The target, an N-acetyltransferase from an Armatimonadota bacterium, had the sequence: MMLSELKFVEITDINDDLLLPWLRLWETAFPPVERILVSDLLKVLKDKARGLSVYDHLIAALDESGKFVGLIQYEIWPEISLALFWYLAVDPDIRGRGLGAKCYAEVKRRAKEAGAKALLFEVELPEESDDPELARRRIEFYRRQGALLLSGIRYLQFIGTHQPVVPMHIMLHPFEPMTPRQAFGLARKVFGDYVTQTGELELK

The starting design, an 81-residue minibinder, had the sequence: MKELTREELIEYLEELKKENPEKAELVDKAIEKVKEIETDPDLDEDELLYVQVGDDYLLVYIKIIGEKFIVKDYKFGSDSR

Predicted structure:
Amino acid sequence: MMLSELKFVEITDINDDLLLPWLRLWETAFPPVERILVSDLLKVLKDKARGLSVYDHLIAALDESGKFVGLIQYEIWPEISLALFWYLAVDPDIRGRGLGAKCYAEVKRRAKEAGAKALLFEVELPEESDDPELARRRIEFYRRQGALLLSGIRYLQFIGTHQPVVPMHIMLHPFEPMTPRQAFGLARKVFGDYVTQTGELELK
Amino acid sequence: MKELTREELIEYLEELKKENPEKAELVDKAIEKVKEIETDPDLDEDELLYVQVGDDYLLVYIKIIGEKFIVKDYKFGSDSR
């Protein structure tokens, strides 16, 4: 049953009233080791207000009453025609209404409009997760949305000054046909030596 | 939401400091920023106060209405592991 339509708005100014709700959900949904510095996010918004930093996007999802219910953060790498998202979360008090799928559909729509040929993101490995069943459910959620898992690799997450916590999976959602070799090539361009081939590449 | 003078906004932050004693340095930095805000009696503005001490930060959203202030929201947070 569809309960509401979502409105998606970009936060482009540090004075936007949606920023604090966005940051509250972000800090609840993601552990510190997965988060960049808040000062980096503020710098993105300051740069946007000055007409700079056109490739990083903070999106708020609102329900039909205008209530904040979810967040997306994604970026575009135009030179390789790739979109990546690092953060996608919905208010846990309202989960189970298809809001995650609606947020995922929106990041795909925005990525396509920006000219990306694929969407790339990371997910936890179930065997390295504090909650393996949840990690597995997240992978299945993205597969139901049409994303594919890149196997035959080892990827070590690194976020600035944070140390890697555990190995991660890379998933991609191609908007046009893509071979496993092409997917690995994109991952290499994004992550460099943090991603290596360890077996037969598959994208499924 | 109450319209506060600059002095009343500082008092609001002093009370926030009492409620959050381990964050006192953050709040003191926010108070110093409040003292520096320039106001224009003919303009309304939104202002975000951001201060950082180590890994901890404080954001305070205010609306400036002429020479008065409304605290719209605030948030403590942390950037560390």

The target site combined hydrophobic helical residues (Leu20, Leu23, Val38, Leu42), the charged Arg24 and Glu27, and loops bearing Ile14, Asn15, Asp17 and Arg35. The binder faced it with three strands and a terminal loop. All structures and outcomes are model predictions, and experiments might show different effects. Mutations were made only in the binder, each time in the best design so far, termed the parent sequence.

The first variant was Asp46→Ser + Tyr57→Lys. Asp46, on the first strand, touched target Asn15, while Tyr57, on the second, hydrogen-bonded to target Glu27 and rested against Val38. This variant was expected to be a weaker binder. It could not be placed reliably on the target, leaving the cause uncertain, although lysine may have replaced the ring poorly.

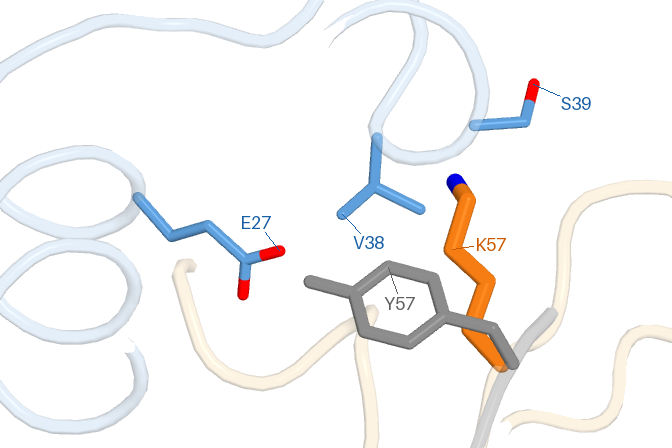
Tyr57→Lys overlaid on the parent's pose near target Glu27, Val38 and Ser39, with the old side chain gray, the new one orange and the target blue. Here and below, any dashes link polar atoms that lie close in one sampled model; the text follows the consensus of the predictions, so the two can differ.

In Tyr50→Leu + Lys75→Arg, the original tyrosine lay against target Ser39 and Leu42. The lysine, on the third strand, stretched across target Leu20, Leu23 and Arg24 to form a salt bridge with Glu27. Weaker binding was predicted. No dependable bound structure emerged, and the two effects could not be separated.

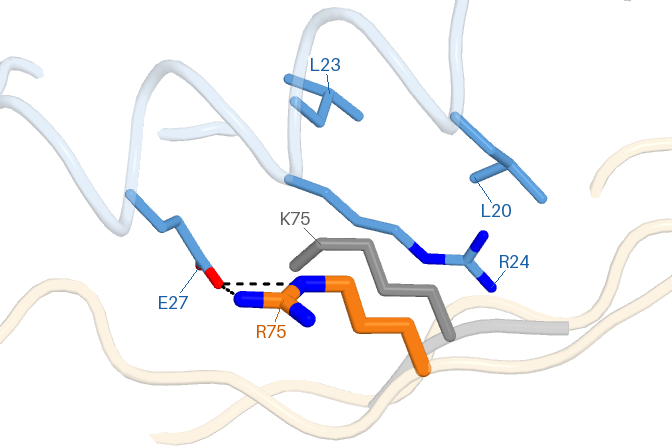
Lys75→Arg beside target Leu20, Leu23, Arg24 and Glu27.

Tyr57→Ile + Arg81→Ser replaced the ring contacting target Glu27 and Val38, along with a terminal residue that grazed target His162. The result was expected to bind more weakly, and its position on the target was uncertain. Both variants lacking Tyr57 had thus fared poorly, suggesting a role for the tyrosine, though neither isolated it.

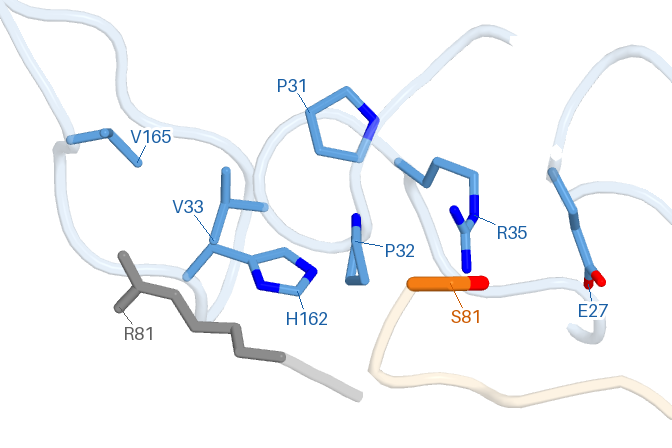
Arg81→Ser overlaid on the parent's pose near target Pro32, Arg35 and His162.

Lys75→Leu exchanged the side chain that crossed target Leu20, Leu23 and Arg24 and paired with Glu27. This variant was expected to be a much stronger binder and became the parent sequence. Leucine kept the packing without the salt bridge, and the backbone of binder Ser78 gained a hydrogen bond to target Glu27. Hydrogen bonds around target Asn15 also rearranged. A nonpolar side chain probably suited the two target leucines better, avoiding the cost of partly burying a charge.

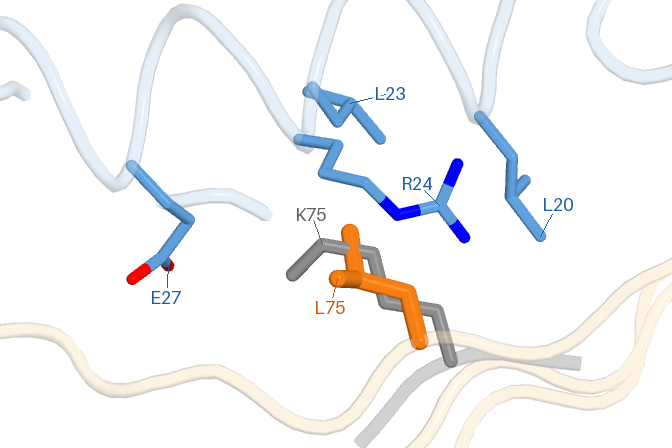
Lys75→Leu with target Leu20, Leu23, Arg24 and Glu27.

Asp46→Asn altered a residue that now simply rested on target Asn15. Predicted binding was essentially unchanged, and the mutation was not retained. Binder Asn46 and Leu48 both formed backbone hydrogen bonds to target Asn15, apparently without net benefit.

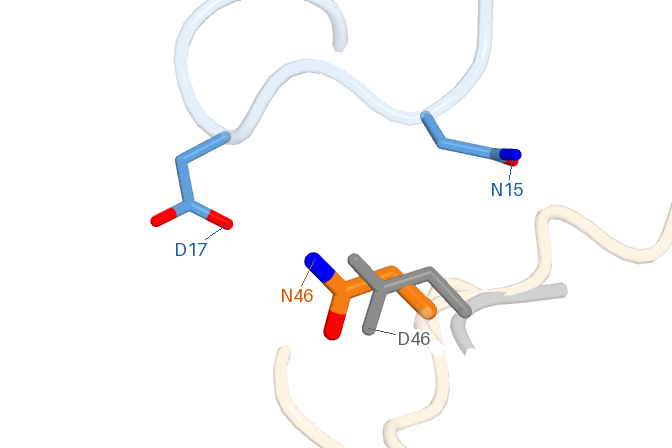
Asp46→Asn near target Asn15 and Asp17.

Next came Tyr50→Phe + Tyr61→Thr. Tyr50 covered target Val38, Ser39 and Leu42, while Tyr61, on the second strand, lay along target Asn15, Asp16 and Asp17, hydrogen-bonding to the first and last. A stronger binder was predicted, and both mutations were carried forward. Phe50 preserved the ring's contacts, Thr61 touched target Leu20 instead of the loop, and binder Leu48 reached target Leu42. Less bulk at position 61 may have let the strands settle against the hydrophobic surface.

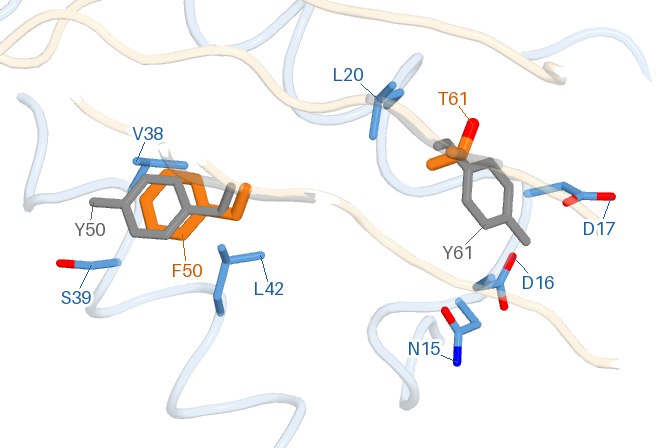
Tyr50→Phe + Tyr61→Thr with target Asn15, Asp17, Leu20, Val38 and Leu42.

Ser80→Ala changed a terminal-loop residue that only brushed target Pro32. The variant was expected to bind about as well as the parent sequence and was set aside. Alanine remained equally peripheral, so the hydroxyl probably contributed little.

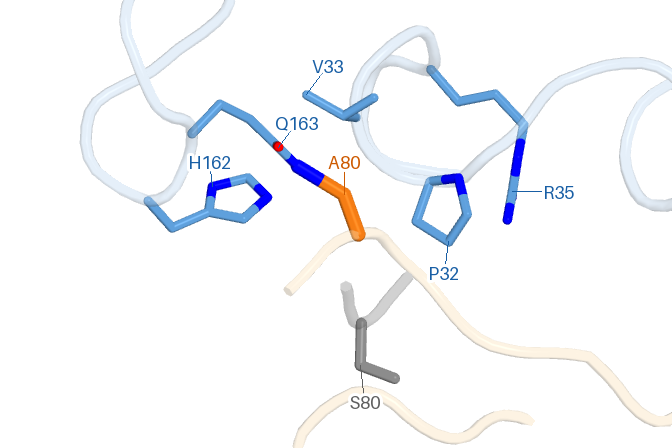
Ser80→Ala near target Pro32, Val33 and Arg35.

Leu48→Ile reshaped a first-strand side chain spanning target Ile14 and Leu42. Binding was expected to weaken. Isoleucine still met Ile14 but lost Leu42, suggesting that branching closer to the backbone left it unable to bridge the two.

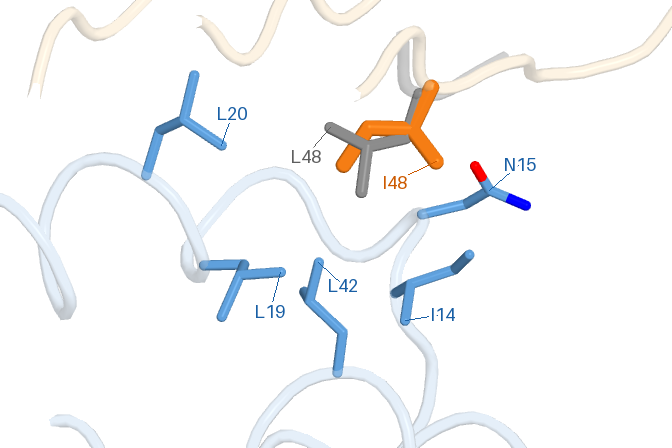
Leu48→Ile among target Ile14, Leu19, Leu20 and Leu42.

In Leu75→Tyr + Ser78→Asp, the leucine had sat on target Leu20, Leu23 and Arg24, and the serine's backbone had bonded to target Glu27 and Arg35. A much weaker binder was predicted. Tyr75 hydrogen-bonded to Glu27 but lost Leu23, while Asp78 kept the backbone bonds. Elsewhere, binder Leu48 and Phe50 lost packing, and binder Asp79 came close to target Glu27. Poor ring fit and repulsion between acids may both have contributed.

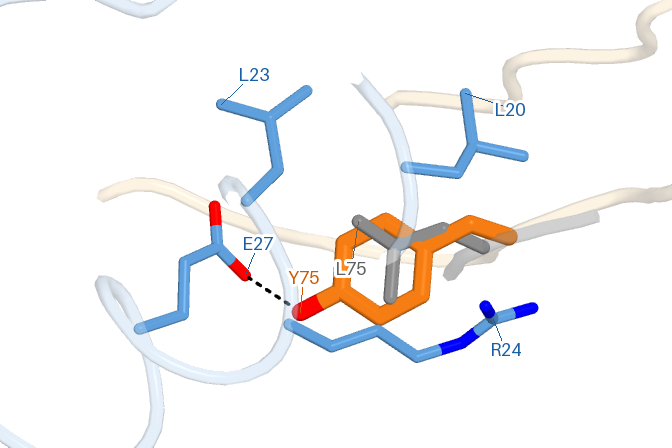
Leu75→Tyr against target Leu20, Leu23, Arg24 and Glu27.

Thr39→Val + Asp46→Ser combined a loop position lacking any stable target contact with one resting on target Asn15. Expected binding stayed level, and neither mutation was kept. Val39 made no lasting contact and Ser46 still touched Asn15. This tolerance of serine pointed to Tyr57→Lys as the likelier problem in the first variant.

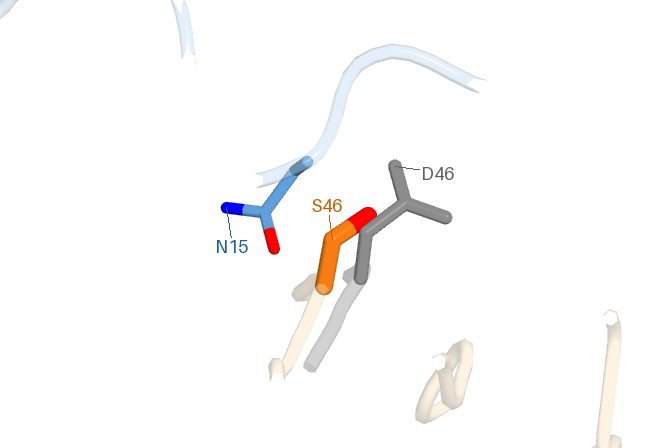
Asp46→Ser beside target Asn15.

Lys72→Glu reversed the charge of a third-strand residue that formed a salt bridge with target Asp17. This variant was expected to be a weaker binder. The glutamate remained near Asp17, probably turning attraction into repulsion.

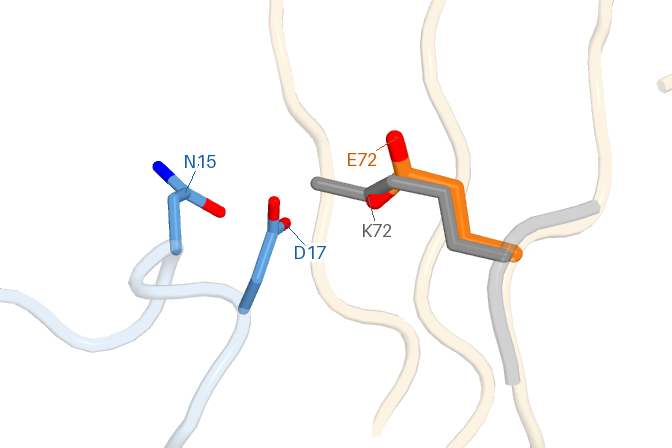
Lys72→Glu near target Asn15 and Asp17.

Leu75→Ile + Ser78→Ala revisited the side chain on target Leu20, Leu23 and Arg24 and the residue backbone-bonded to target Glu27 and Arg35. The prediction was for weaker binding. Both positions kept their contacts, although binder Leu48 lost target Leu42. The local contacts did not explain the decline, which could have come from either mutation.

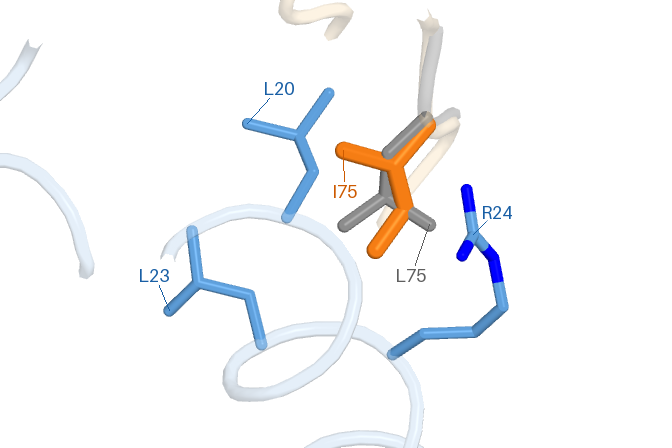
Leu75→Ile with target Leu20, Leu23 and Arg24.

Leu59→Glu replaced a second-strand residue that sat against target Leu20. The variant was expected to bind far more weakly. No reliable complex was obtained, but a carboxylate facing this hydrophobic patch would plausibly lose water contacts without finding a partner.

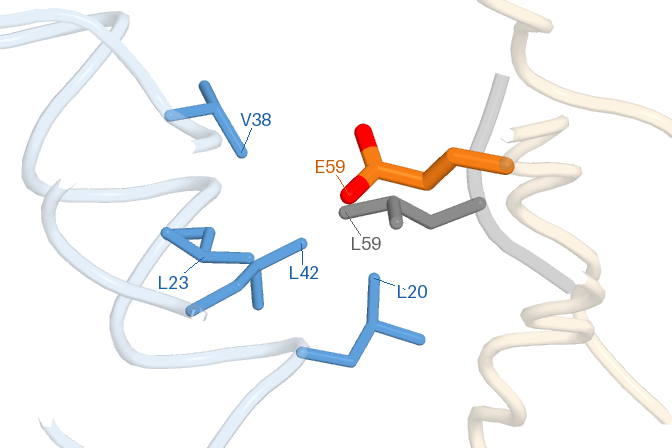
Leu59→Glu near target Leu20, Leu23, Val38 and Leu42.

Asp46→Ser + Phe50→Tyr changed the residue touching target Asn15 and the ring over target Val38, Ser39 and Leu42. No appreciable difference in binding was expected, and the parent sequence stood. Both replacements kept these contacts. Either ring therefore seemed acceptable, suggesting that the earlier joint gain owed more to Tyr61→Thr.

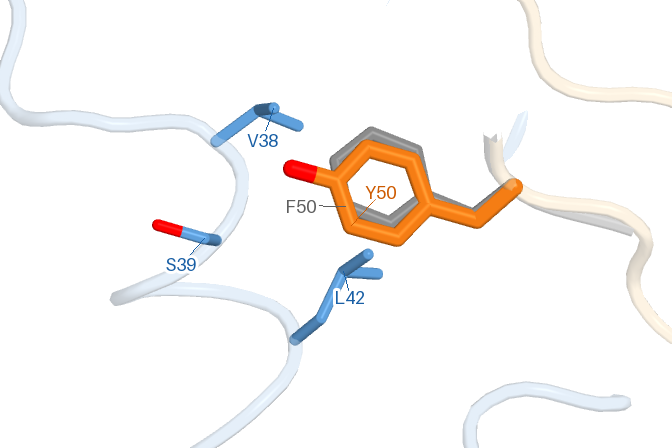
Phe50→Tyr over target Val38, Ser39 and Leu42.

Asp46→Asn + Glu47→Lys altered two adjacent acids, the first resting on target Asn15 and the second only skimming it. This variant was expected to be a stronger binder and was adopted as the parent sequence. Asn46 hydrogen-bonded to target Asp17 and the Asn15 backbone, while Lys47 stayed peripheral. The backbones of binder Leu48 and Arg81 gained bonds to target Asn15 and Arg35, respectively, and binder Thr61 lost target Leu20. Reduced negative charge near the acidic target loop may have helped. Asn46 alone had made little difference in an earlier background, so neither mutation could be credited individually.

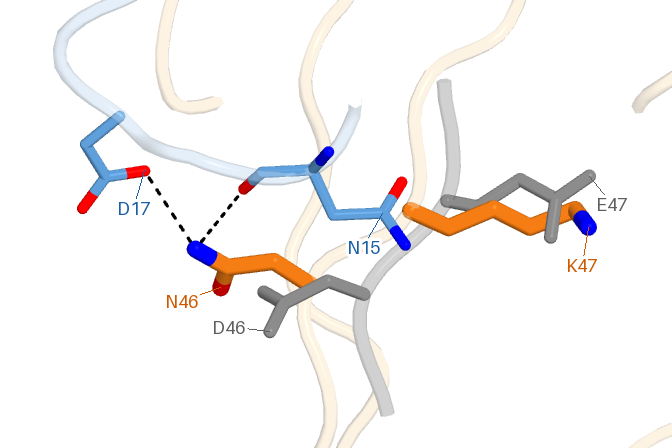
Asp46→Asn + Glu47→Lys beside target Asn15 and Asp17.

In Asp73→Ser + Leu75→Phe, the aspartate had touched target Leu20 and formed a salt bridge with Arg24, while the leucine had covered both and Leu23. Far weaker binding was predicted. Ser73 made only a hydrogen bond to Arg24, and Phe75, like tyrosine before it, contacted Glu27 instead of Leu23. The lost charge pair and the ring's shape were both plausible causes.

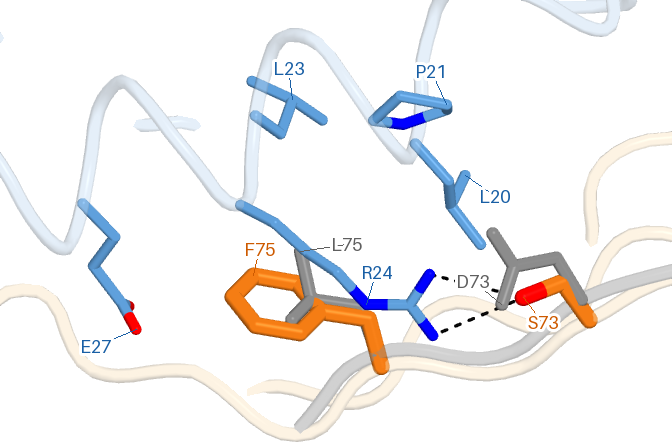
Asp73→Ser + Leu75→Phe with target Leu20, Leu23, Arg24 and Glu27.

Leu48→Trp + Tyr74→Trp enlarged two residues. Leu48 bridged target Ile14 and Leu42 and bonded to Asn15 through its backbone, while the Tyr74 backbone bonded to target Arg24. The variant was expected to be a much weaker binder. Trp74 kept its bond and Trp48 additionally reached target Lys46, but binder positions 46, 48 and 81 lost their hydrogen bonds. Bulk at position 48 may have displaced the first strand, although Trp74 could have contributed.

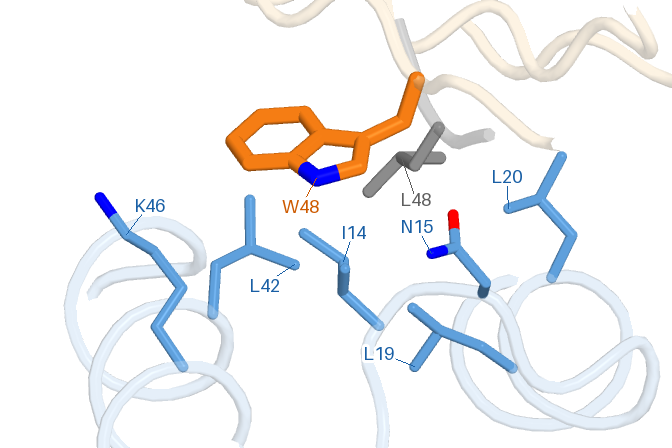
Leu48→Trp among target Ile14, Asn15, Leu42 and Lys46.

The best design carried Asp46→Asn + Glu47→Lys + Tyr50→Phe + Tyr61→Thr + Lys75→Leu. Its interface was modelled with confidence, and it was expected to be a much stronger binder than the starting design. Its sequence was: MKELTREELIEYLEELKKENPEKAELVDKAIEKVKEIETDPDLDENKLLFVQVGDDYLLVTIKIIGEKFIVKDYLFGSDSR

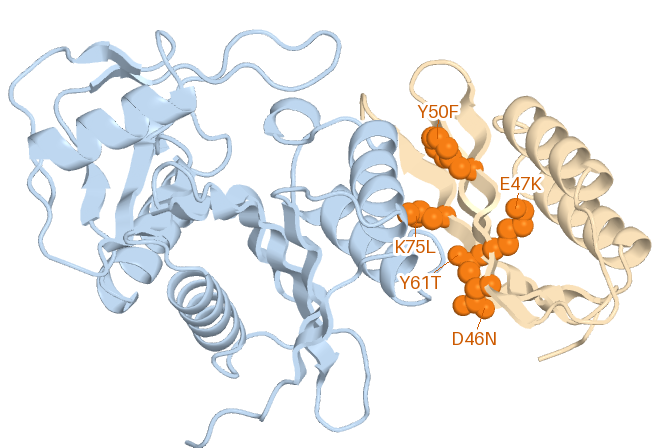
The final complex, with the target pale blue, the binder pale orange and side chains differing from the start as orange spheres.

Overall, the predictions favored closely fitting hydrophobic side chains flanked by complementary charges. Leucine was preferred at binder position 75 over target Leu20 and Leu23, at 59 against Leu20, and at 48 between Ile14 and Leu42. Either aromatic ring tested at position 50 covered target Val38, Ser39 and Leu42, and Tyr57 appeared worth keeping for target Glu27 and Val38. Around this core, the predictions favored binder Lys72 opposite target Asp17, the Asn46 and Lys47 pair beside the same loop, and probably a small residue at 61 and Asp73 opposite target Arg24. Backbone hydrogen bonds from binder positions 48, 74, 78 and 81 completed the interface. They disfavored acids at binder positions 59 and 72 and isoleucine at 48. Less certainly, because they were tested only in pairs, tryptophan at 48 and aromatic rings or isoleucine at 75 were also best avoided.